Biochemist: Our target is a DUF5067 domain-containing protein from Eubacteriales, and the binder is a nanobody. Both are numbered sequentially along the chain shown.
Target sequence: MMKKRLVRWLAFLAAAMFLFTGCGAKDFSMKEDMGIKVDGKWYPIFQDAAPLLSALGSDYELFAAPSCLYDGEDKEFAYAGCSVFTNPGNGGIDVWYIIRLTDDSLETARGIKVGDTKDAVVKAYGDKYYMESDYQMVYSISGKQGDLASPCMIIDFENDKVSCIEIYYPTNV
Starting nanobody: EVQLVESGGGVVQPGGSLRLSCVASRISRHNNVMAWYRQTPGNQRDWLATISIQGITNYADSVKGRFTVSRDNAKNTVYLQMNSLRPEDTALYYCRDWDSGYWGQGTLVTVSS

Modelled complex:
């Protein structure tokens, strides 16, 4: 008698879990999504870049130029599979405001990588996105298309596969 | 993605002038800071100038006073006016959309004596 009731309860829990995952992911958020995971450790965006750069290593090409927005230099740290962009907006400290992923060496907070399908992205992040173009999907904090001040994740697709992922904290607002 | 096309390179005598153009195929949603670089054989690309979307500019000391960067935001175009050209200005000139990390193909400038 208990075994039949337990089996029905487990099947109900499994169905509820499918409905939960099929009905919607958590909303895109600053705390949980606006950063990058490297070797299991979370690095939030718009912070001192030094910890993130230490985790990524020293095998980058550096591009630097005087900032038009701040005193100091804007920089790109270009790795084989990603680039990190910094500005000196916190008293000359390199603060990262973009990471762009171009291969599958890193993943987003919810586990999406370059090469994943659009369906995998929507399963992980939900359907509260907008298309900036035929190939470019945006999840933003504001959820409003045309809001250029909103922190966002931008996903480019090629042949229904993720070709590029960008986590972007706008600094010219 | 942004595609960048430089043009206006050519051969000029020392003391002459050239105007380079860089046309972007799409408007960047980033800060849209545009930069000019140049490269000579066997060397790294050298930064020359930047211009923000608001028109704030910066120049390398080697070109300050001779080169002027400007932009026409309605045409998604950035210009490099190069005056008082010298043989050492001979290089492949690139534009870059800073925040996107995209480069153009380059345009060749030759200053021959």
């Amino acid at each position: 008698m208990m075994k039949k009731r337990l089996v029905r309860w487990l099947a109900f829990l499994a169905a509820a879990m499918f409905l939960f995952t099929g009905c919607g992911a958590k909303d895109f958020s600053m705390k949980e999504d606006m950063g990058i995971k490297v070797d299991g450790k979370w690095y939030p965006i718009f912070q001192d870049a030094a910890p993130l750069l230490s985790a990524l290593g020293s095998d980058y090409e550096l591009f630097a130029a005087p900032s038009c927005l701040y005193d100091g230099e804007d920089k790109e740290f270009a790795y084989a599979g990603c680039s990190v962009f910094t500005n000196p907006g916190n008293g000359g400290i390199d603060v990262w405001y973009i990471i762009r992923l171009t291969d599958d060496s890193l993943e987003t907070a919810r586990g999406i990588k370059v090469g994943d399908t659009k369906d995998a992205v929507v399963k992980a992040y939900g359907d509260k996105y907008y298309m900036e173009s035929d190939y470019q999907m945006v999840y933003s904090i504001s959820g409003k298309q045309g809001d250029l001040a909103s922190p966002c994740m931008i996903i480019d697709f090629e042949n229904d596969k993720v070709s590029c992922i960008e986590i972007y904290y706008p600094t010219n607002v | 993605e942004v595609q960048l096309v430089e043009s206006g390179g050519g051969v000029v005598q020392p003391g002459g002038s050239l105007r380079l153009s860089c046309v972007a195929s799409r408007i960047s949603r980033h800060n849209n800071v545009m930069a000019w670089y140049r490269q000579t054989p066997g060397n790294q690309r050298d930064w020359l100038a930047t211009i923000s979307i608001q028109g704030i500019t910066n120049y390398a000391d080697s070109v300050k006073g001779r080169f002027t960067v400007s932009r026409d935001n309605a045409k998604n175009t950035v210009y490099l006016q190069m005056n008082s050209l010298r043989p050492e200005d001979t290089a492949l000139y690139y534009c870059r959309d800073w925040d996107s990390g995209y480069w153009g193909q380059g345009t060749l400038v030759t200053v021959s004596s």
Where does the nanobody sit?

Structural biologist: Mostly on strands. Phe63, Ala64, Ala65, Pro66 and Cys68 of the target form a largely greasy patch, met by the nanobody's Trp47, Trp98 and second binding loop (CDR2). Around it are polar and charged groups: Glu76, Tyr97, Arg100, Tyr135 and Glu166. Nanobody Arg96 pairs with Glu76, Asp99 hydrogen-bonds to Tyr97, and His30 hydrogen-bonds to Glu166. All of this is computed, not measured: the structures are predicted, and each change in binding is a prediction model's score for that variant's interface.

Biochemist: The first candidate is Q54G, in CDR2. What happens when that side chain is removed?

Structural biologist: Computed binding stays about level, so the reference keeps Gln54. Gln54 only grazes the target's Asn172, and Gly54 has no lasting contact. Presumably there was little to lose.

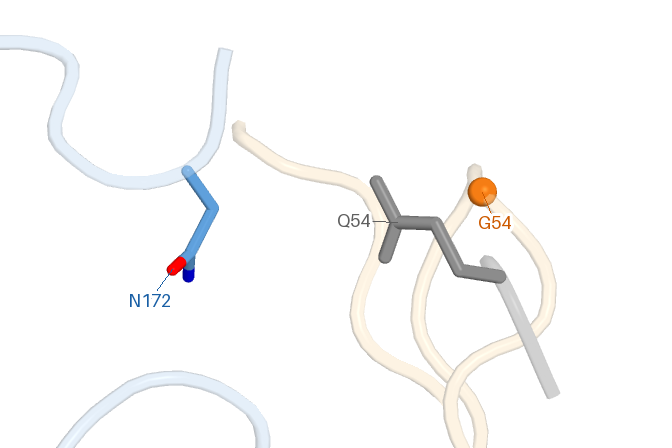
Q54G in close-up, with the old side chain in gray, the new one in orange and the target's Asn172 in blue. These views use one predicted model apiece and draw its polar contacts as dashes; a bond that most other predictions lack is treated as absent in the text.

Biochemist: Next is D99Y, in CDR3, the third binding loop. It trades a small acid for a large aromatic ring.

Structural biologist: This swap is predicted to impair binding, and Asp99 stays. Asp99 hydrogen-bonds to the target's Tyr97 and lies against it, while its backbone hydrogen-bonds to Arg100. Tyr99 can't be placed reliably in the model, so its new contacts are unknown. Losing the acid's negative charge beside Arg100 may be part of the cost.

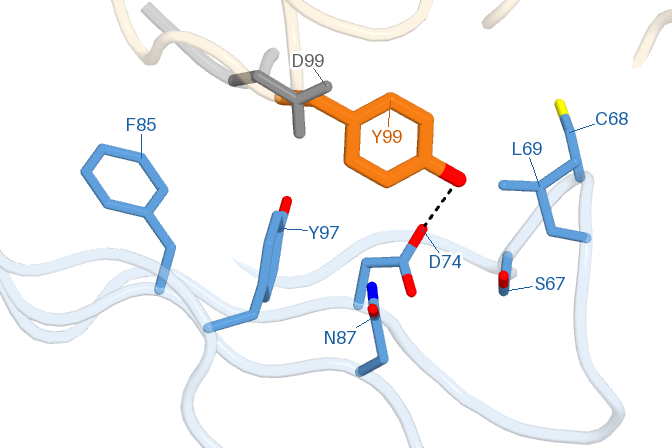
D99Y in close-up, with target residues including Tyr97, Phe85, Asp74 and Cys68.

Biochemist: Now I53L in CDR2, two greasy side chains of equal size but different shape.

Structural biologist: The candidate scores above the reference, so Leu53 is carried forward. The contacts don't really explain it. Ile53 only brushes Asn172 of the target, and Leu53 has no stable contact at all. The one visible gain is nearby, where the nanobody's Asn31 now rests against Asn172.

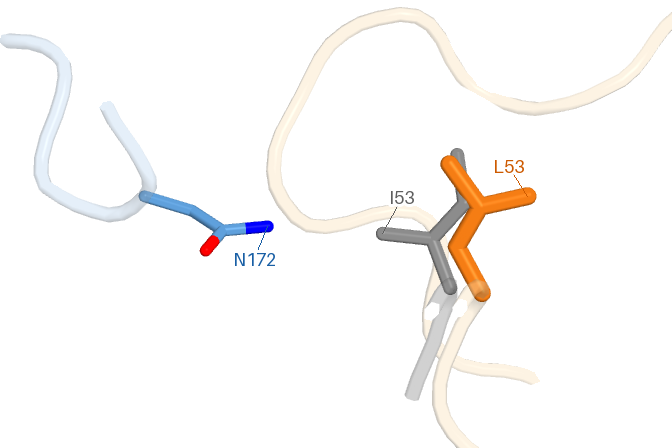
I53L in close-up, with the target's Asn172.

Biochemist: Two swaps come together here: V33I in CDR1, the first binding loop, and D99E in CDR3. Each adds one carbon to the side chain.

Structural biologist: The modelled interaction gets stronger, and both swaps join the reference. Val33 has no lasting contact, whereas Ile33 reaches the target's Cys68 and Asn172. Glu99 keeps the hydrogen bond to Tyr97 and the backbone one to Arg100, adds hydrogen bonds to Tyr168 and Asn172, and touches Ile98. Extra reach with the same chemistry is a plausible reason, but the pair was tried only together, so the gain can't be divided.

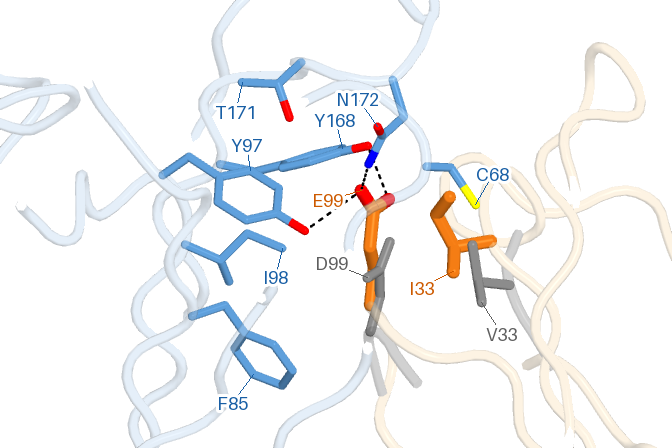
V33I and D99E in close-up, with target residues including Cys68, Tyr97, Ile98, Tyr168 and Asn172.

Biochemist: Then E99F, which puts an aromatic ring where the new glutamate sits.

Structural biologist: It is expected to be a much weaker binder, so Glu99 stays. The glutamate's hydrogen bonds to Tyr97, Tyr168 and Asn172 are at stake, and the model gives Phe99 no dependable position. Phenylalanine can neither form such bonds nor carry a charge, which probably hurts here.

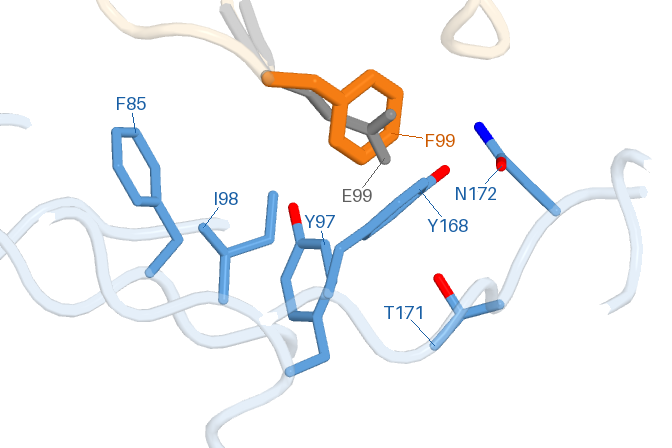
E99F in close-up, with target residues including Tyr97, Ile98, Tyr168 and Asn172.

Biochemist: Back to Gln54 in CDR2, this time as Q54E, which adds a negative charge at nearly the same size.

Structural biologist: Computed binding goes up, and Glu54 enters the reference. The contacts give no reason. Gln54 skims Asn172 and Val173, Glu54 holds on to nothing, and the nanobody's Trp98 even loses its contact with Ala65.

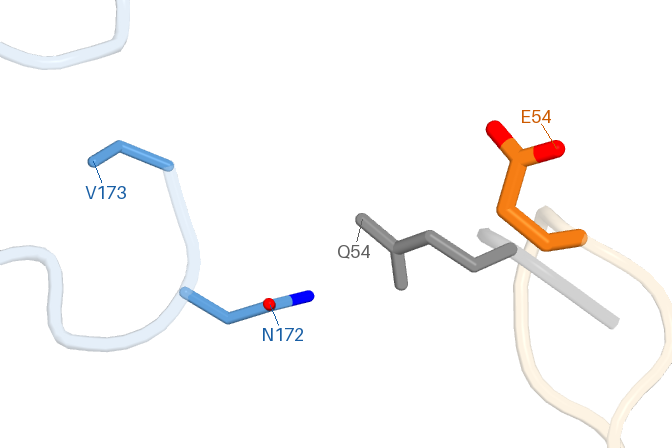
Q54E in close-up, with the target's Asn172 and Val173.

Biochemist: Another pair: H30I in CDR1 with I56L in CDR2.

Structural biologist: Together they score far below the reference, and neither is kept. His30 hydrogen-bonds to Glu166 and lies against it and Tyr168; Ile30 touches Leu148 instead. Leu56 still covers Cys68, as Ile56 did. Elsewhere, the nanobody's Arg29 loses its hydrogen bond to Tyr130 and its salt bridge with Glu132. It now leans on Tyr168, which also gains a hydrogen bond from Glu99. The lost polar contacts may matter most, but neither swap was tested alone.

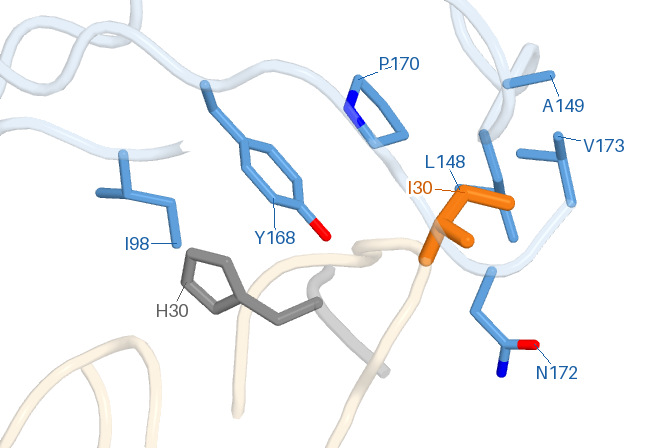
H30I in close-up, with target residues including Leu148, Tyr168, Ile98 and Asn172.

Biochemist: And I56V in CDR2 with S100N in CDR3?

Structural biologist: The modelled interaction gets much weaker, so Ile56 and Ser100 remain. Yet the listed contacts survive: Val56 still meets Cys68, residue 100 keeps its backbone hydrogen bond to Arg100 of the target, and Trp98 regains Ala65. The contacts therefore don't explain the drop, and we can't say which swap causes it.

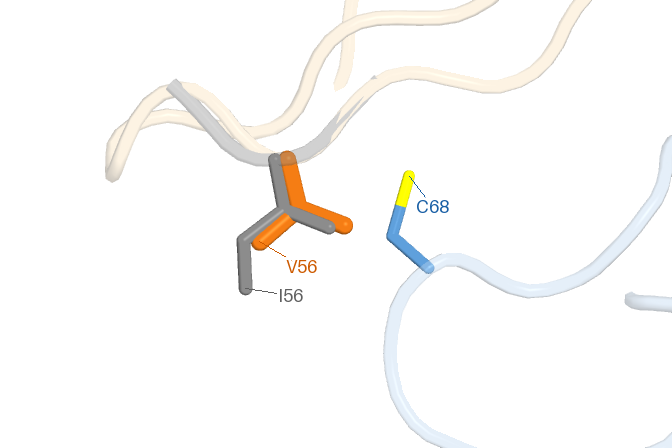
I56V in close-up, with the target's Cys68.

Biochemist: R96S next, in CDR3, a long positive side chain cut down to a small polar one.

Structural biologist: A large fall in computed binding, so Arg96 stays. It forms a salt bridge with the target's Glu76, and Ser96 makes no stable contact. Trp98 picks up Ala65, which doesn't make up for it. The likely reason is that Glu76 loses its opposite charge.

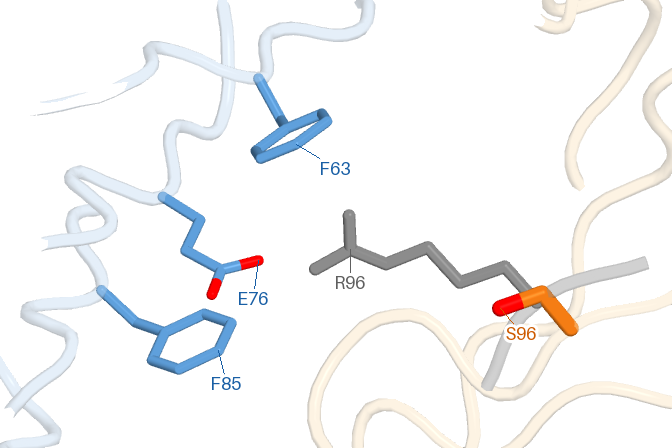
R96S in close-up, with the target's Glu76, Phe63 and Phe85.

Biochemist: N58G, at the end of CDR2, removes another side chain.

Structural biologist: This candidate is predicted to bind less well, and Asn58 is retained. Its side chain hydrogen-bonds to the backbone of the target's Ser67 and rests on Pro66. Glycine has no side chain to do either, which probably accounts for the loss.

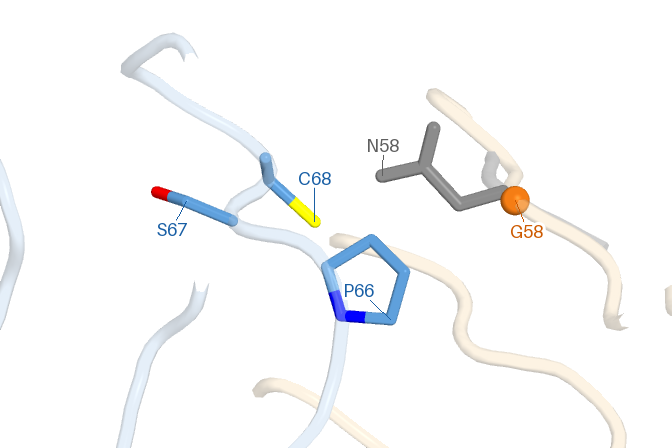
N58G in close-up, with the target's Pro66, Ser67 and Cys68.

Biochemist: S52G, also in CDR2, removes much less.

Structural biologist: Even so, it scores below the reference, and Ser52 stays. Ser52 sits against Cys68, while Gly52 only grazes it. Trp98 gains Ala65 without rescuing the score. Losing a small, close-fitting contact is a reasonable explanation, though not a proven one.

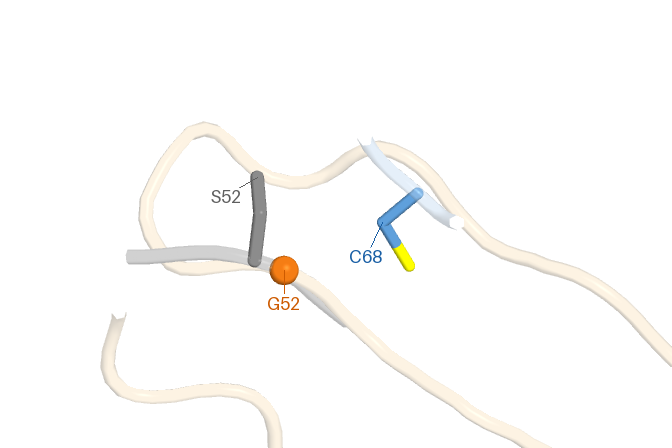
S52G in close-up, with the target's Cys68.

Biochemist: Here R29Y in CDR1 is combined with E99F in CDR3.

Structural biologist: The pair is expected to be a far weaker binder, and the reference is unchanged. Arg29 hydrogen-bonds to Tyr130, forms a salt bridge with Glu132 and lies against Leu148 and Ile154. Tyr29 keeps the Tyr130 bond and covers Glu132, Val138, Cys152, Ile154 and Tyr168, but the salt bridge is gone. Phe99 touches only Tyr97, and Ser52, Ile56 and Asn58 all lose their contacts. E99F alone already did great harm in an earlier background, so the effect of R29Y remains unknown.

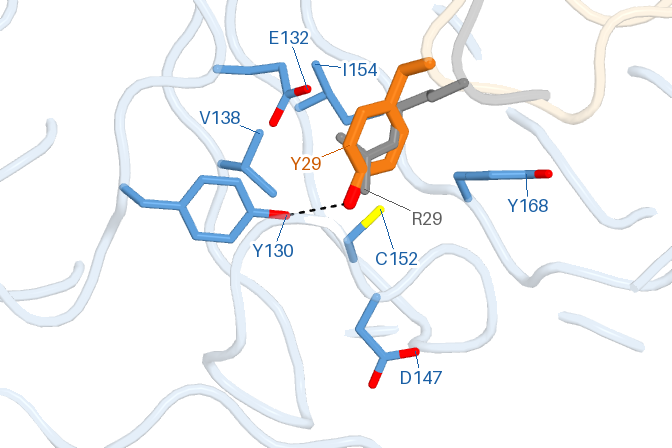
R29Y in close-up, with target residues including Tyr130, Glu132, Ile154 and Tyr168.

Biochemist: Arg29 again, now R29L, together with S100W in CDR3.

Structural biologist: Computed binding drops sharply, and both original residues stay. The model can't settle either new side chain. Leucine can't pair with Glu132, and tryptophan is far bulkier than serine, so either could be to blame.

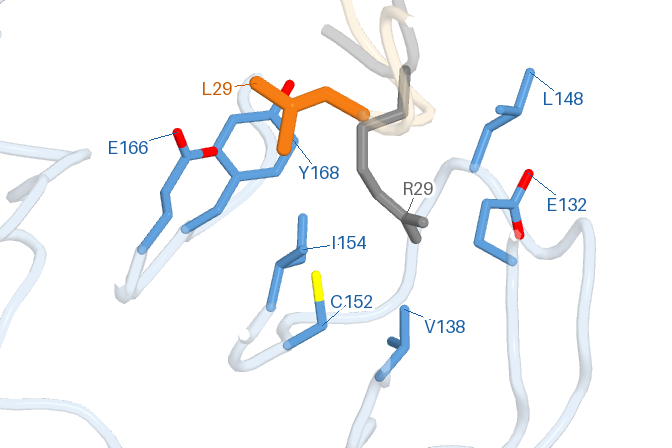
R29L in close-up, with target residues including Glu132, Leu148, Ile154 and Glu166.

Biochemist: What about R96T, a second small polar residue opposite Glu76?

Structural biologist: It is predicted to impair binding, though the drop isn't rated as large as the one for serine. Arg96 stays. Thr96 has no lasting contact, and the salt bridge with Glu76 is lost, which again suggests that the positive charge matters.

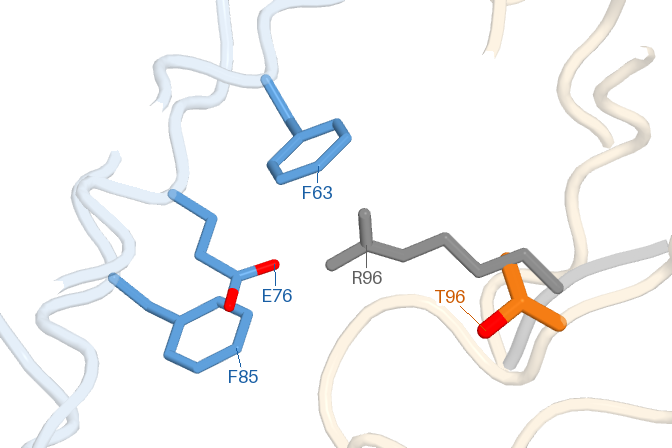
R96T in close-up, with the target's Glu76, Phe63 and Phe85.

Biochemist: W98D, in CDR3, swaps a large aromatic for a small acid.

Structural biologist: The modelled interaction gets far weaker, so Trp98 is kept. The tryptophan covers Phe63, Ala64, Asp74 and Lys75, whereas Asp98 merely grazes Ala65 and Phe85. Arg26 gains Tyr135, but Asn58 loses Pro66. A small charged group is probably a poor replacement for a broad greasy one here.

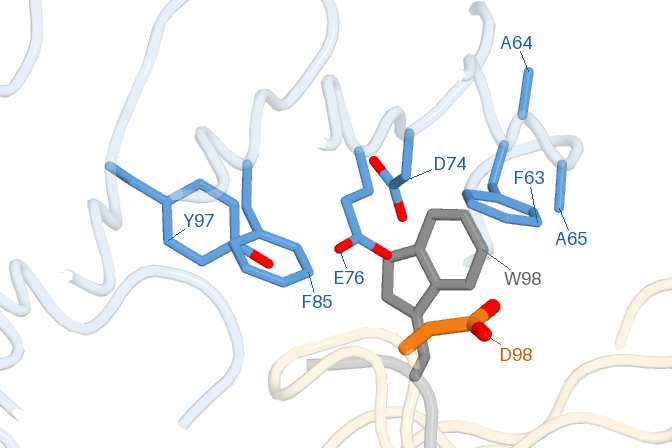
W98D in close-up, with target residues including Phe63, Ala64, Asp74 and Phe85.

Biochemist: N31L, in CDR1, goes from polar to greasy.

Structural biologist: It scores far below the reference, and Asn31 stays. Asn31 rests on the target's Leu69, and Leu31 finds no stable partner. Meanwhile Trp98 gains Ala65 and Glu99 gains a hydrogen bond to Tyr168. One lost contact hardly explains so large a drop.

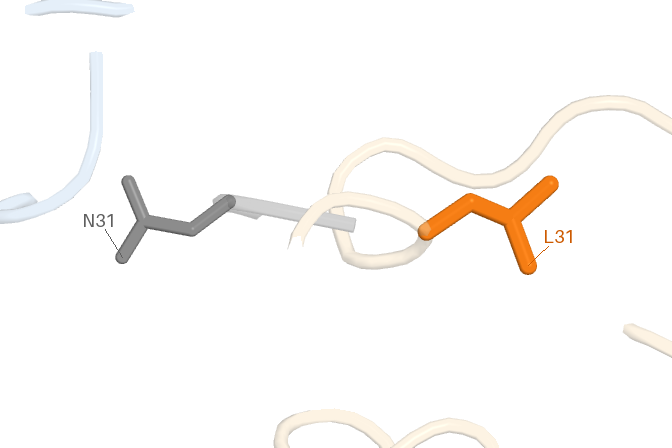
N31L in close-up, with the old binder laid onto the new pose and no target residue near enough to be drawn.

Biochemist: And its neighbour, N32D?

Structural biologist: No real change in the predicted score, so Asn32 stays. Neither side chain has a lasting contact with the target. Arg29 loses its hydrogen bond to Tyr130 in this model, with no visible effect on the score.

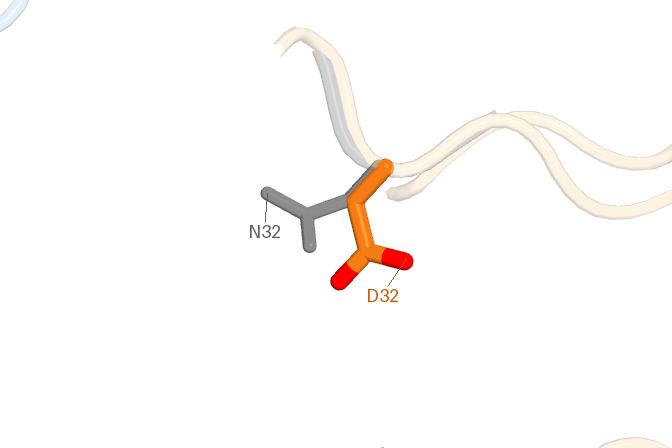
N32D in close-up, with no target residue near enough to be drawn.

Biochemist: That was the last candidate. Which design is the overall best?

Structural biologist: The reference carrying V33I, I53L, Q54E and D99E. It is predicted to bind far better than the start, and its modelled interface is confident.
Final nanobody: EVQLVESGGGVVQPGGSLRLSCVASRISRHNNIMAWYRQTPGNQRDWLATISLEGITNYADSVKGRFTVSRDNAKNTVYLQMNSLRPEDTALYYCRDWESGYWGQGTLVTVSS

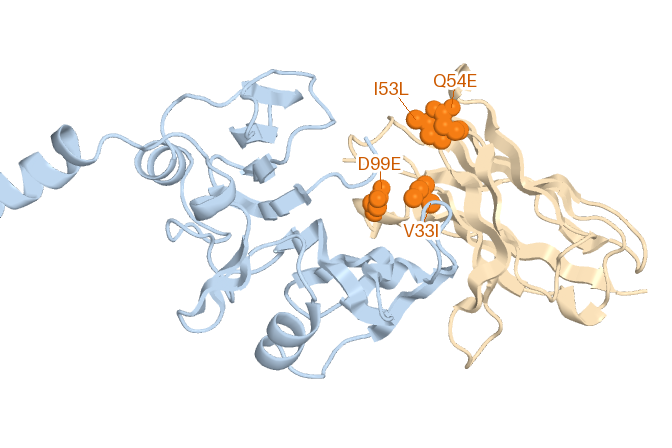
The whole final complex, with the target in pale blue, the binder in pale orange and the side chains that differ from the start as orange spheres.

Biochemist: So what does this target want from a binder?

Structural biologist: The predictions favor a broad aromatic at 98 over Phe63 and Ala64, and a positive charge at 96 facing Glu76, since serine and threonine both lose there. Position 99 wants an acid near Tyr97 and Arg100; aromatics fail there, and glutamate looks better than aspartate, though it arrived with V33I. In CDR2, keep Asn58 for Pro66 and Ser67, and Ser52 for Cys68; glycine costs binding at both. In CDR1, keep Asn31 and avoid leucine there. Arg29 and His30 look valuable for Glu132 and Glu166, but their swaps were tested only in pairs, as were those at Ile56 and Ser100. Leu53 and Glu54 help for reasons the contacts don't show. Above all, avoid giving up a matched charge or the greasy cover over the patch.